Mutating a nanobody against a ParB/Sulfiredoxin domain-containing protein, step by step

The target is a ParB/Sulfiredoxin domain-containing protein from the Terrabacteria group, and the binder is a nanobody.

Target sequence: MAKTTKKKASTGNSLWKTEPEEHDYPAAYDYLTLMISEKQARAVVSQLRKAPISHRKAKDILRASSLQLLSSDNSHVAKDMRRVETGTLLSPVLLVRAGLDATRPLVVADGYHRICASHHLDENLDIPCRIADLPPR

Starting nanobody: QVQLQESGGGLVQAGGSLRLSCAASGNISRFYEVGWYRQAPGKEREFVAGITDDGTDYADSVKGRFTISRDNAKNTVYLQMNSLKPEDTAVYYCAAYDFSGAAQYWGQGTQVTVSS

Predicted structure:
Amino acid sequence: MAKTTKKKASTGNSLWKTEPEEHDYPAAYDYLTLMISEKQARAVVSQLRKAPISHRKAKDILRASSLQLLSSDNSHVAKDMRRVETGTLLSPVLLVRAGLDATRPLVVADGYHRICASHHLDENLDIPCRIADLPPR
Amino acid sequence: QVQLQESGGGLVQAGGSLRLSCAASGNISRFYEVGWYRQAPGKEREFVAGITDDGTDYADSVKGRFTISRDNAKNTVYLQMNSLKPEDTAVYYCAAYDFSGAAQYWGQGTQVTVSS
Repeated sequence: MAKTTKKKASTGNSLWKTEPEEHDYPAAYDYLTLMISEKQARAVVSQLRKAPISHRKAKDILRASSLQLLSSDNSHVAKDMRRVETGTLLSPVLLVRAGLDATRPLVVADGYHRICASHHLDENLDIPCRIADLPPR
Repeated sequence: QVQLQESGGGLVQAGGSLRLSCAASGNISRFYEVGWYRQAPGKEREFVAGITDDGTDYADSVKGRFTISRDNAKNTVYLQMNSLKPEDTAVYYCAAYDFSGAAQYWGQGTQVTVSS
């Protein structure tokens, strides 16, 4: 009981870099252009770079995005879990809200596998993220 | 290849002004956005101001005090900082982003210290 509590507290807050890796933004851009125009994607990615870091739990992100929790034996999830085990910090995730369109889920523009990996470690761990808004239709 | 060089930092008393410059070795107008970020010790790097062909943007903490501008003929972006506060103390970085957000270039940074 006490050992588990200490391990979770020590592990959770030190798992993450303080800001996203620079290559995560072009990856988010590439993904967003499947859903919105290039002009709109540039504006959303610009907003992501400007947003402060906020914290969300993996379970809340997955629920808001309607994404499934990928298994720990998924190759990308397992890779991210091994990075944590070996002390390699994970990059914060990039999220885009649908705004007023209640029928659109939260978009995980980058970091889906890292969210799943974090959940497998402890569903209540805080995930640092940057959040932007989709432009109006 | 583009190189960015910041200048104009220094020590200034609260309420004072500084103008930062970000000089580019190449054609700065080809970038989607050029902006200023800052990082104080022990804190994450944060957005300060940005400029695109469509306009300017500012962090809430600096709106009304800072002004970003661009001189394409000189390949230089400026940050005019007025009414400086001790909270503005940080290393200030210039950054440029292409239209995909991919080819990001950063300057080396210039220190701004605002004494009370």

Every structure described here is a computer model, and every verdict on whether a mutation helps or hurts binding is also a calculation, not a laboratory measurement.

The first step makes three mutations: serine in place of Arg30 in CDR1, and in CDR3 serine in place of Ala103 and threonine in place of Gln104. Arg30 and Ala103 have no steady contact with the target. Gln104 hydrogen-bonds to the target's Glu22 and Arg49 and packs against both. The new design scores plainly above the start and becomes the best design so far, the one the next step builds on. Thr104 keeps both hydrogen bonds and still packs on Glu22, though no longer on Arg49. A shorter polar side chain may simply suit this spot, but the three mutations came together, so none can claim the gain.

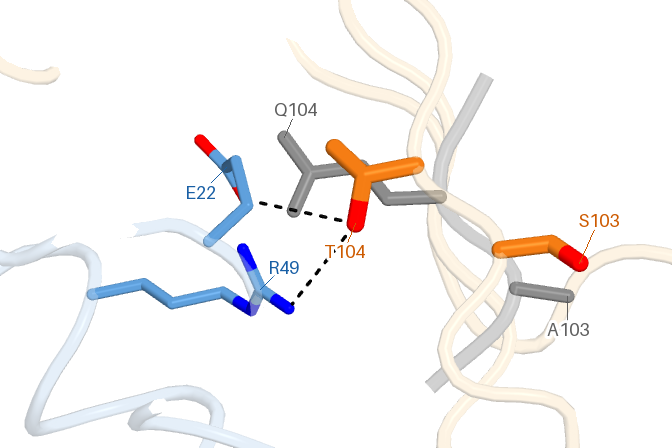
Threonine in place of Gln104 and serine in place of Ala103, near the target's Glu22 and Arg49, with the old side chains in gray, the new ones in orange and the target's residues in blue. These views use one predicted model apiece and draw its polar contacts as dashes; some don't hold up in repeat predictions, and the text doesn't count them.

The second step puts glutamate in place of Asp57 in CDR2, phenylalanine in place of Tyr97 and lysine in place of Thr104, both in CDR3. Asp57 hydrogen-bonds to the target's Gln47 and forms a salt bridge with its Lys50; Tyr97 packs on Arg49; Thr104 bonds to Glu22 and Arg49. Computed binding goes down by a large margin, and the best design so far stays as it was. The model gives no reliable placement for this variant, so its contacts cannot be read. One plausible problem is that Lys104 brings a positive charge close to the target's Arg49, which is also positive.

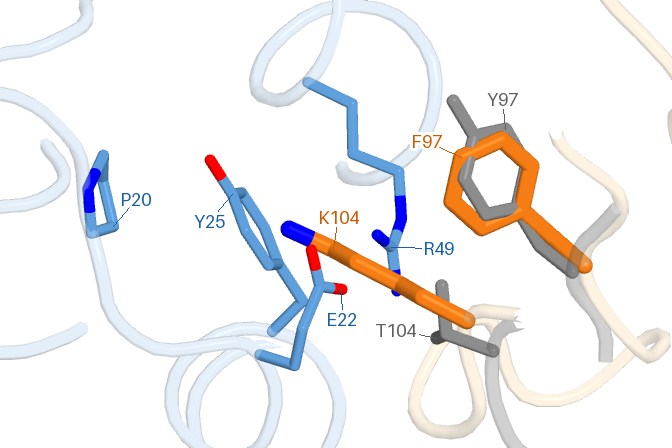
Lysine in place of Thr104 and phenylalanine in place of Tyr97, laid onto the earlier design's pose, with the target's Glu22, Arg49, Pro20 and Tyr25.

In the third step, methionine takes the place of Val34 in CDR1 and proline that of Gly101 in CDR3. Neither old residue holds a steady contact with the target. The pair scores far above the previous best and is carried forward. Yet Met34 and Pro101 do not touch the target steadily either, so direct contacts do not explain the gain. Proline is much more rigid than glycine, and it may help hold the CDR3 loop in a useful shape, but the two mutations were not tested apart.

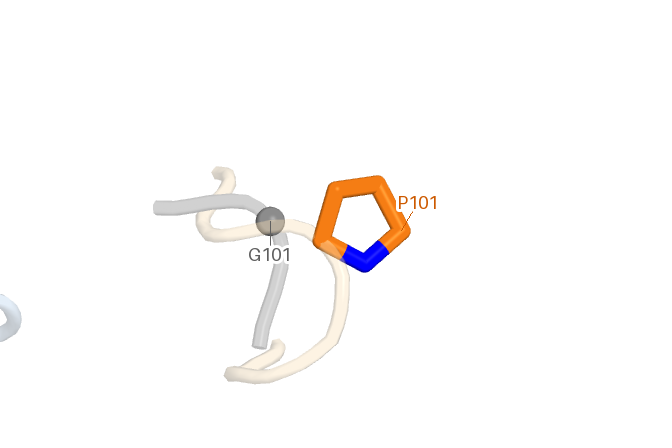
Proline in place of Gly101, with no target residue close enough to be drawn.

The fourth step swaps two neighbors in CDR3: valine in place of Phe99 and lysine in place of Ala102. Phe99 packs on the target's Tyr29, Arg42 and Val45, while Ala102 sits against Pro26. This variant falls far below the best design so far, which is kept. Val99 still reaches Tyr29 and Arg42 but loses Val45, Lys102 has only a marginal contact with Pro26, and the hydrogen bond from the binder's Tyr97 to the target's Ser46 disappears. Valine is smaller than phenylalanine and has no aromatic ring, so it probably covers less of this patch.

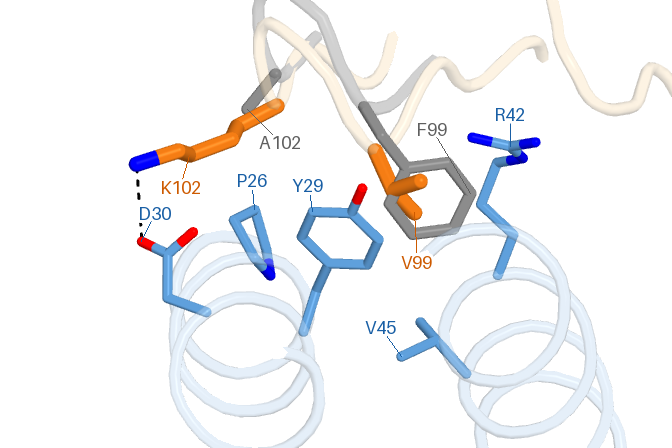
Valine in place of Phe99 and lysine in place of Ala102, with the target's Tyr29, Arg42, Val45, Pro26 and Asp30.

The fifth step has asparagine in place of Tyr32 in CDR1, phenylalanine in place of Tyr97 and serine in place of Phe99. Tyr32 packs on the target's Arg42, Tyr97 hydrogen-bonds to Ser46 and packs on Arg49, and Phe99 covers Tyr29, Arg42 and Val45. Computed binding drops heavily, so nothing is carried forward. How the variant would sit on the target is left unresolved. Two aromatic side chains have given way to small polar ones, which likely removes much of the packing around Arg42.

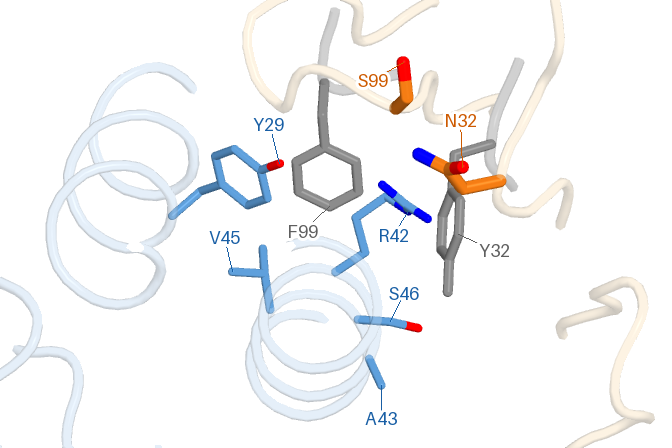
Serine in place of Phe99 and asparagine in place of Tyr32, with the target's Arg42, Tyr29, Val45, Ala43 and Ser46.

The sixth step introduces tryptophan in place of Phe99 and leucine in place of Thr104. The old residues are the aromatic one over Tyr29, Arg42 and Val45, and the threonine that bonds to Glu22 and Arg49. The result is far below the best design so far, which remains in place. No dependable pose comes out of the model. Tryptophan keeps the aromatic character but is bulkier, and leucine cannot replace the threonine's hydrogen bonds; either could be at fault.

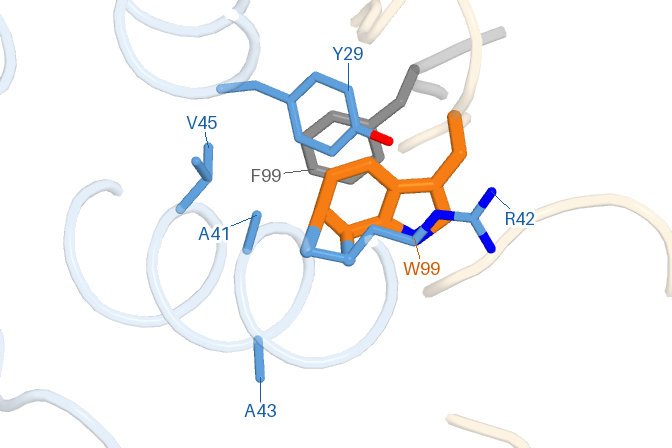
Tryptophan in place of Phe99, with the target's Tyr29, Arg42, Val45, Ala41 and Ala43.

Histidine in place of Tyr32, lysine in place of Tyr97 and valine in place of Thr104 make up the seventh step. They replace the packing on the target's Arg42, the contacts with Ser46 and Arg49, and the hydrogen bonds to Glu22 and Arg49. The variant scores much lower, and the best design so far is unchanged. Its binding position cannot be modelled with confidence. Lys97 would put a positive charge where Tyr97 met the positive Arg49, while valine is about the size of threonine but lacks its hydroxyl.

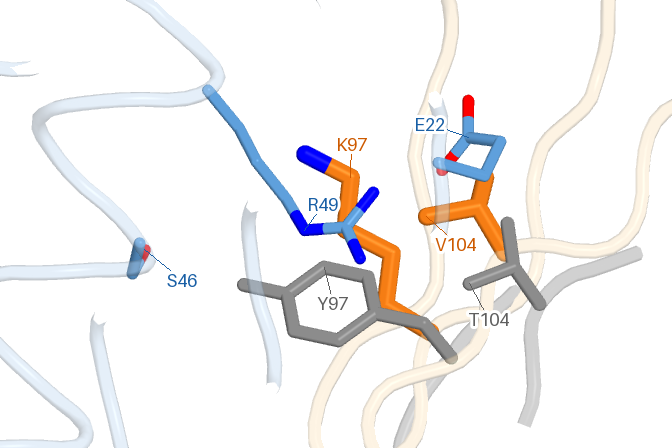
Valine in place of Thr104 and lysine in place of Tyr97, laid onto the earlier design's pose, with the target's Glu22, Ser46 and Arg49.

The eighth step is gentler chemically: phenylalanine in place of Tyr97 and serine in place of Thr104. Tyr97 offers a hydrogen bond to the target's Ser46 as well as packing on Arg49, and Thr104 bonds to Glu22 and Arg49. Computed binding stays about level, so the best design so far is retained. Phe97 still packs on Arg49 without the bond to Ser46, and Ser104 keeps its bond and packing with Glu22 but not its bond to Arg49. The aromatic ring and the small hydroxyl side chain that remain may be what matters most at these positions.

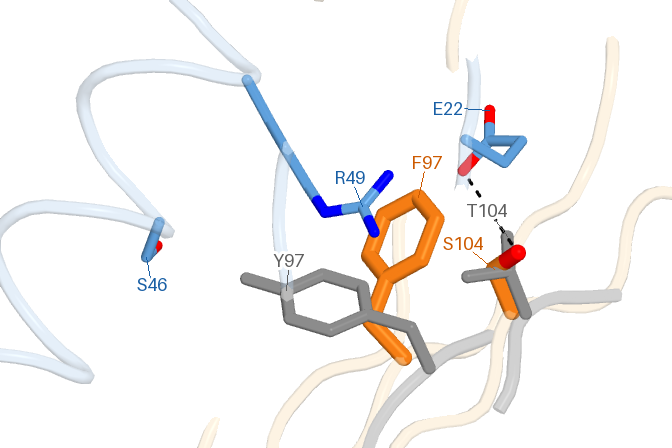
Serine in place of Thr104 and phenylalanine in place of Tyr97, with the target's Glu22, Ser46 and Arg49.

For the ninth step, glycine returns in place of Pro101, alanine in place of Ser103, and glutamate takes the place of Thr104. Pro101 and Ser103 have no steady target contact; Thr104 bonds to Glu22 and Arg49. The score lands far below the best, which is kept. Glu104 gains a salt bridge with the target's Arg49 but sits close to Glu22, which carries the same negative charge. Gly101 makes only fleeting contacts, and elsewhere Tyr97 loses its bond to Ser46 and Phe99 its packing on Tyr29 and Val45. Repulsion from Glu22 is a likely contributor, though the returning glycine may matter too.

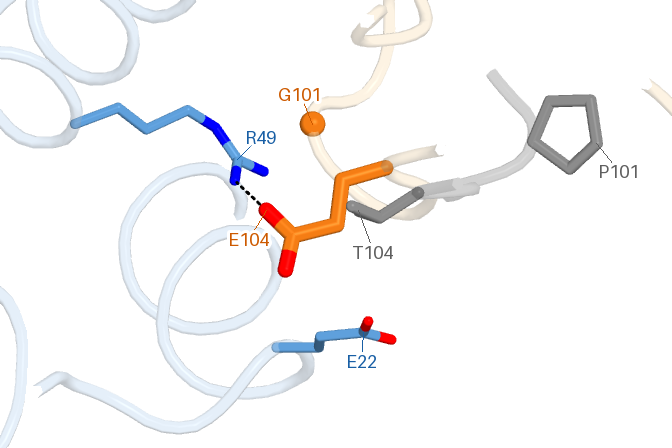
Glutamate in place of Thr104 and glycine in place of Pro101, with the target's Glu22 and Arg49.

The tenth step combines aspartate in place of Tyr32, leucine in place of Tyr97 and serine in place of Thr104. The first residue packs on the target's Arg42, the second contacts Ser46 and Arg49, and the third bonds to Glu22 and Arg49. Computed binding goes down sharply, leaving the best design so far untouched. The variant's pose is too uncertain to interpret. Since serine at 104 was tolerated alongside Phe97, suspicion falls more on the loss of the two aromatic rings.

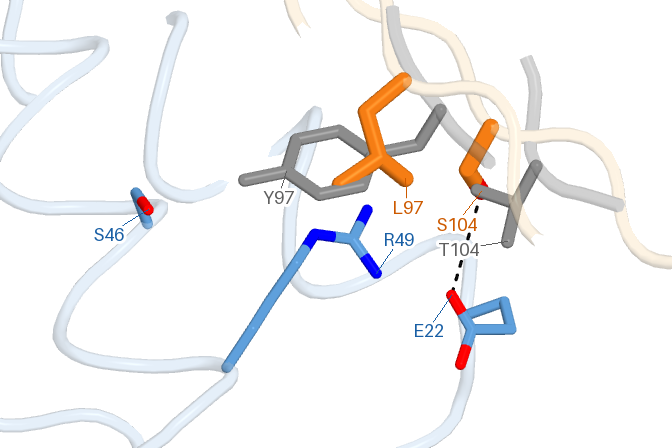
Serine in place of Thr104 and leucine in place of Tyr97, with the target's Glu22, Ser46 and Arg49.

In the eleventh step, threonine stands in place of Glu33 in CDR1 and phenylalanine in place of Tyr97. Glu33 hydrogen-bonds to the target's Ser46 and forms a salt bridge with Lys50; Tyr97 also bonds to Ser46 and packs on Arg49. The pair scores far below the best design so far, which carries on. The model cannot place it convincingly. Phe97 held its own in the eighth step, so the likelier weakness is threonine at 33, which has no charge to pair with Lys50.

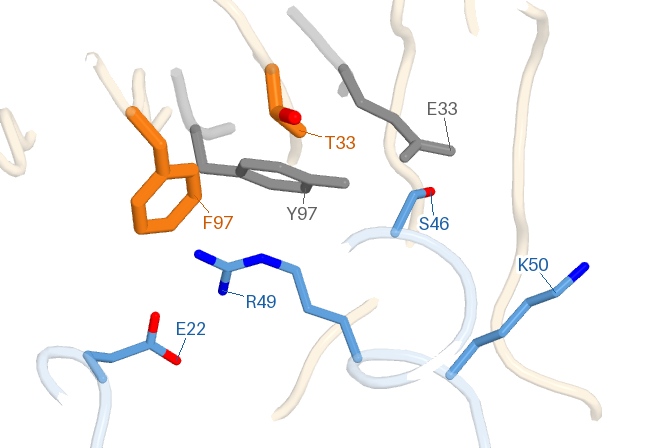
Phenylalanine in place of Tyr97 and threonine in place of Glu33, with the target's Ser46, Arg49, Lys50 and Glu22.

The twelfth step brings serine in place of Asp57, aspartate in place of Tyr97 and isoleucine in place of Phe99. Asp57 pairs with the target's Lys50 and bonds to Gln47, Tyr97 contacts Ser46 and Arg49, and Phe99 packs on Tyr29, Arg42 and Val45. The score falls a long way, and the best design so far holds. No trustworthy contacts are available for the variant. It gives up a negative charge facing Lys50 and two aromatic rings, any of which could be costly.

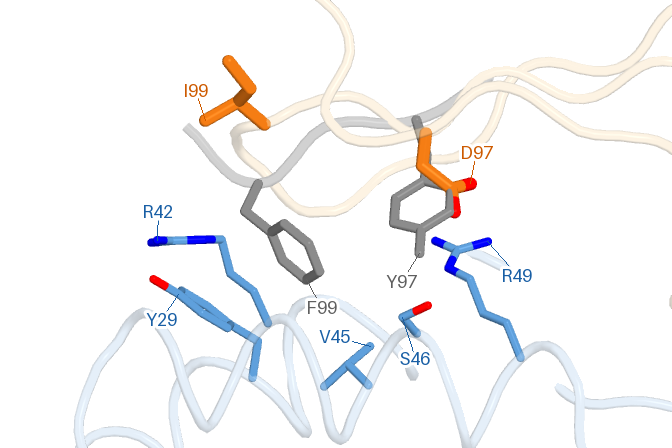
Isoleucine in place of Phe99 and aspartate in place of Tyr97, laid onto the earlier design's pose, with the target's Tyr29, Arg42, Val45, Ser46 and Arg49.

The thirteenth step makes three positions greasy and non-aromatic: methionine in place of Tyr32, isoleucine in place of Tyr97 and isoleucine in place of Thr104. These residues respectively pack on the target's Arg42, contact Ser46 and Arg49, and bond to Glu22 and Arg49. Computed binding is far lower, and the best design so far stays. Once more, the model offers no clear pose. The new side chains cannot form the old hydrogen bonds, a poor match for a surface rich in charged residues.

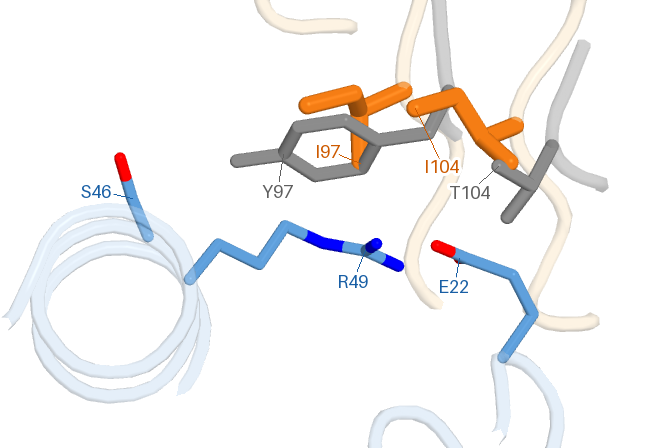
Isoleucine in place of both Thr104 and Tyr97, with the target's Glu22, Ser46 and Arg49.

In the fourteenth step, both mutations lie side by side in CDR1: glutamate in place of Tyr32 and phenylalanine in place of Glu33. Tyr32 packs on the target's Arg42, while Glu33 bonds to Ser46 and pairs with Lys50. The variant scores well below the best design so far, which is not replaced. Where it would settle is unclear. Phe33 has no charge to offer Lys50, and a negative charge at 32, even near Arg42, does not make up for the overall loss.

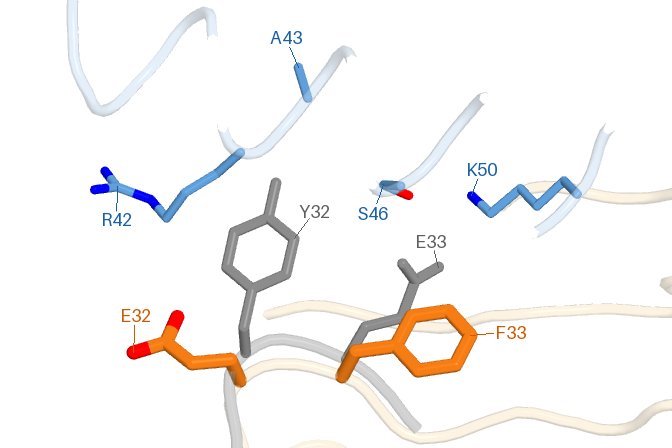
Phenylalanine in place of Glu33 and glutamate in place of Tyr32, laid onto the earlier design's pose, with the target's Arg42, Ser46, Lys50 and Ala43.

The fifteenth step uses threonine in place of Tyr32, glutamate in place of Asp57 and valine in place of Phe99. The old residues pack on the target's Arg42, pair with Lys50 while bonding to Gln47, and cover Tyr29, Arg42 and Val45. Computed binding again goes down by a wide margin, with the best design so far retained. The modelled position is not reliable enough to list contacts. Glu57 preserves the charge, so the loss of two aromatic rings seems the simpler explanation, though glutamate's extra length may also count.

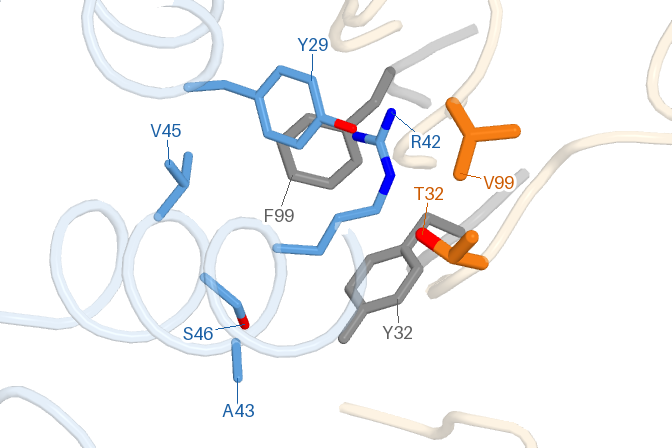
Valine in place of Phe99 and threonine in place of Tyr32, with the target's Arg42, Tyr29, Val45, Ala43 and Ser46.

The sixteenth step restores arginine in place of Ser30 and adds valine in place of Pro101 and methionine in place of Thr104. Ser30 and Pro101 have no steady target contact, whereas Thr104 bonds to Glu22 and Arg49. The design scores far below the best. Arg30 and Val101 still make no steady contact, Met104 only grazes Glu22 and Arg49, and Tyr97 loses its bond to Ser46. Methionine's nonpolar side chain is a likely weakness beside these two charged residues, but the other mutations cannot be cleared.

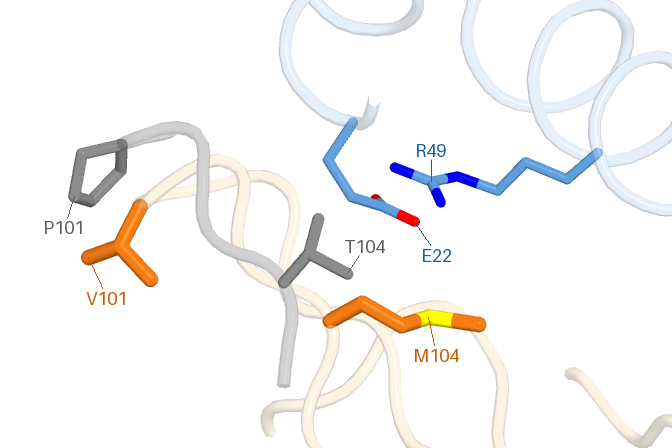
Methionine in place of Thr104 and valine in place of Pro101, with the target's Glu22 and Arg49.

That was the last step, and the best design overall is the one reached in the third. It carries Ser30, Met34, Pro101, Ser103 and Thr104, and scores far above the start.

Final nanobody: QVQLQESGGGLVQAGGSLRLSCAASGNISSFYEMGWYRQAPGKEREFVAGITDDGTDYADSVKGRFTISRDNAKNTVYLQMNSLKPEDTAVYYCAAYDFSPASTYWGQGTQVTVSS

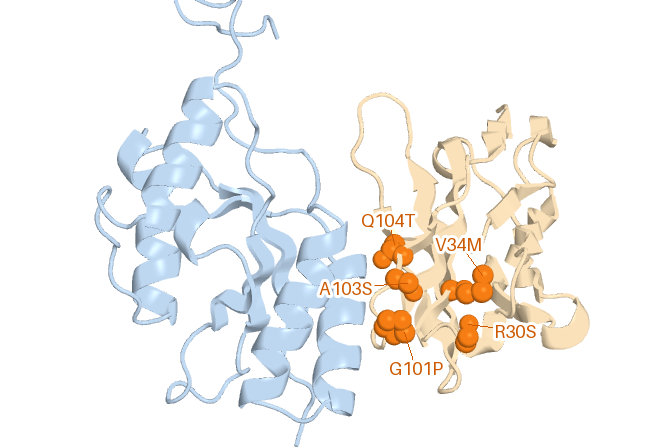
The whole final complex, with the target in pale blue, the binder in pale orange and the side chains that differ from the start as orange spheres.

The predictions favor a binder that meets this target's charged, largely helical surface with a few well-matched side chains. In CDR3, position 99 favors phenylalanine over the target's Tyr29, Arg42 and Val45; smaller replacements and the larger tryptophan all came with losses. Position 97 favors an aromatic ring on Arg49, and the tyrosine's bond to Ser46 looks dispensable. Position 104 favors a small hydroxyl side chain beside Glu22 and Arg49, with threonine and serine faring alike; charged or greasy residues are best avoided there. In CDR1, Tyr32 on Arg42 and the negative Glu33 facing Lys50 are worth keeping, as is Asp57 in CDR2, which also faces Lys50. Proline at 101 is favored too, perhaps for its rigidity. Most of these losses came from combined mutations, so the lessons for single positions remain tentative. The framework contacts, including Arg45 with the target's Glu19 and Phe47 with Lys50, were never varied, and keeping them is the cautious choice.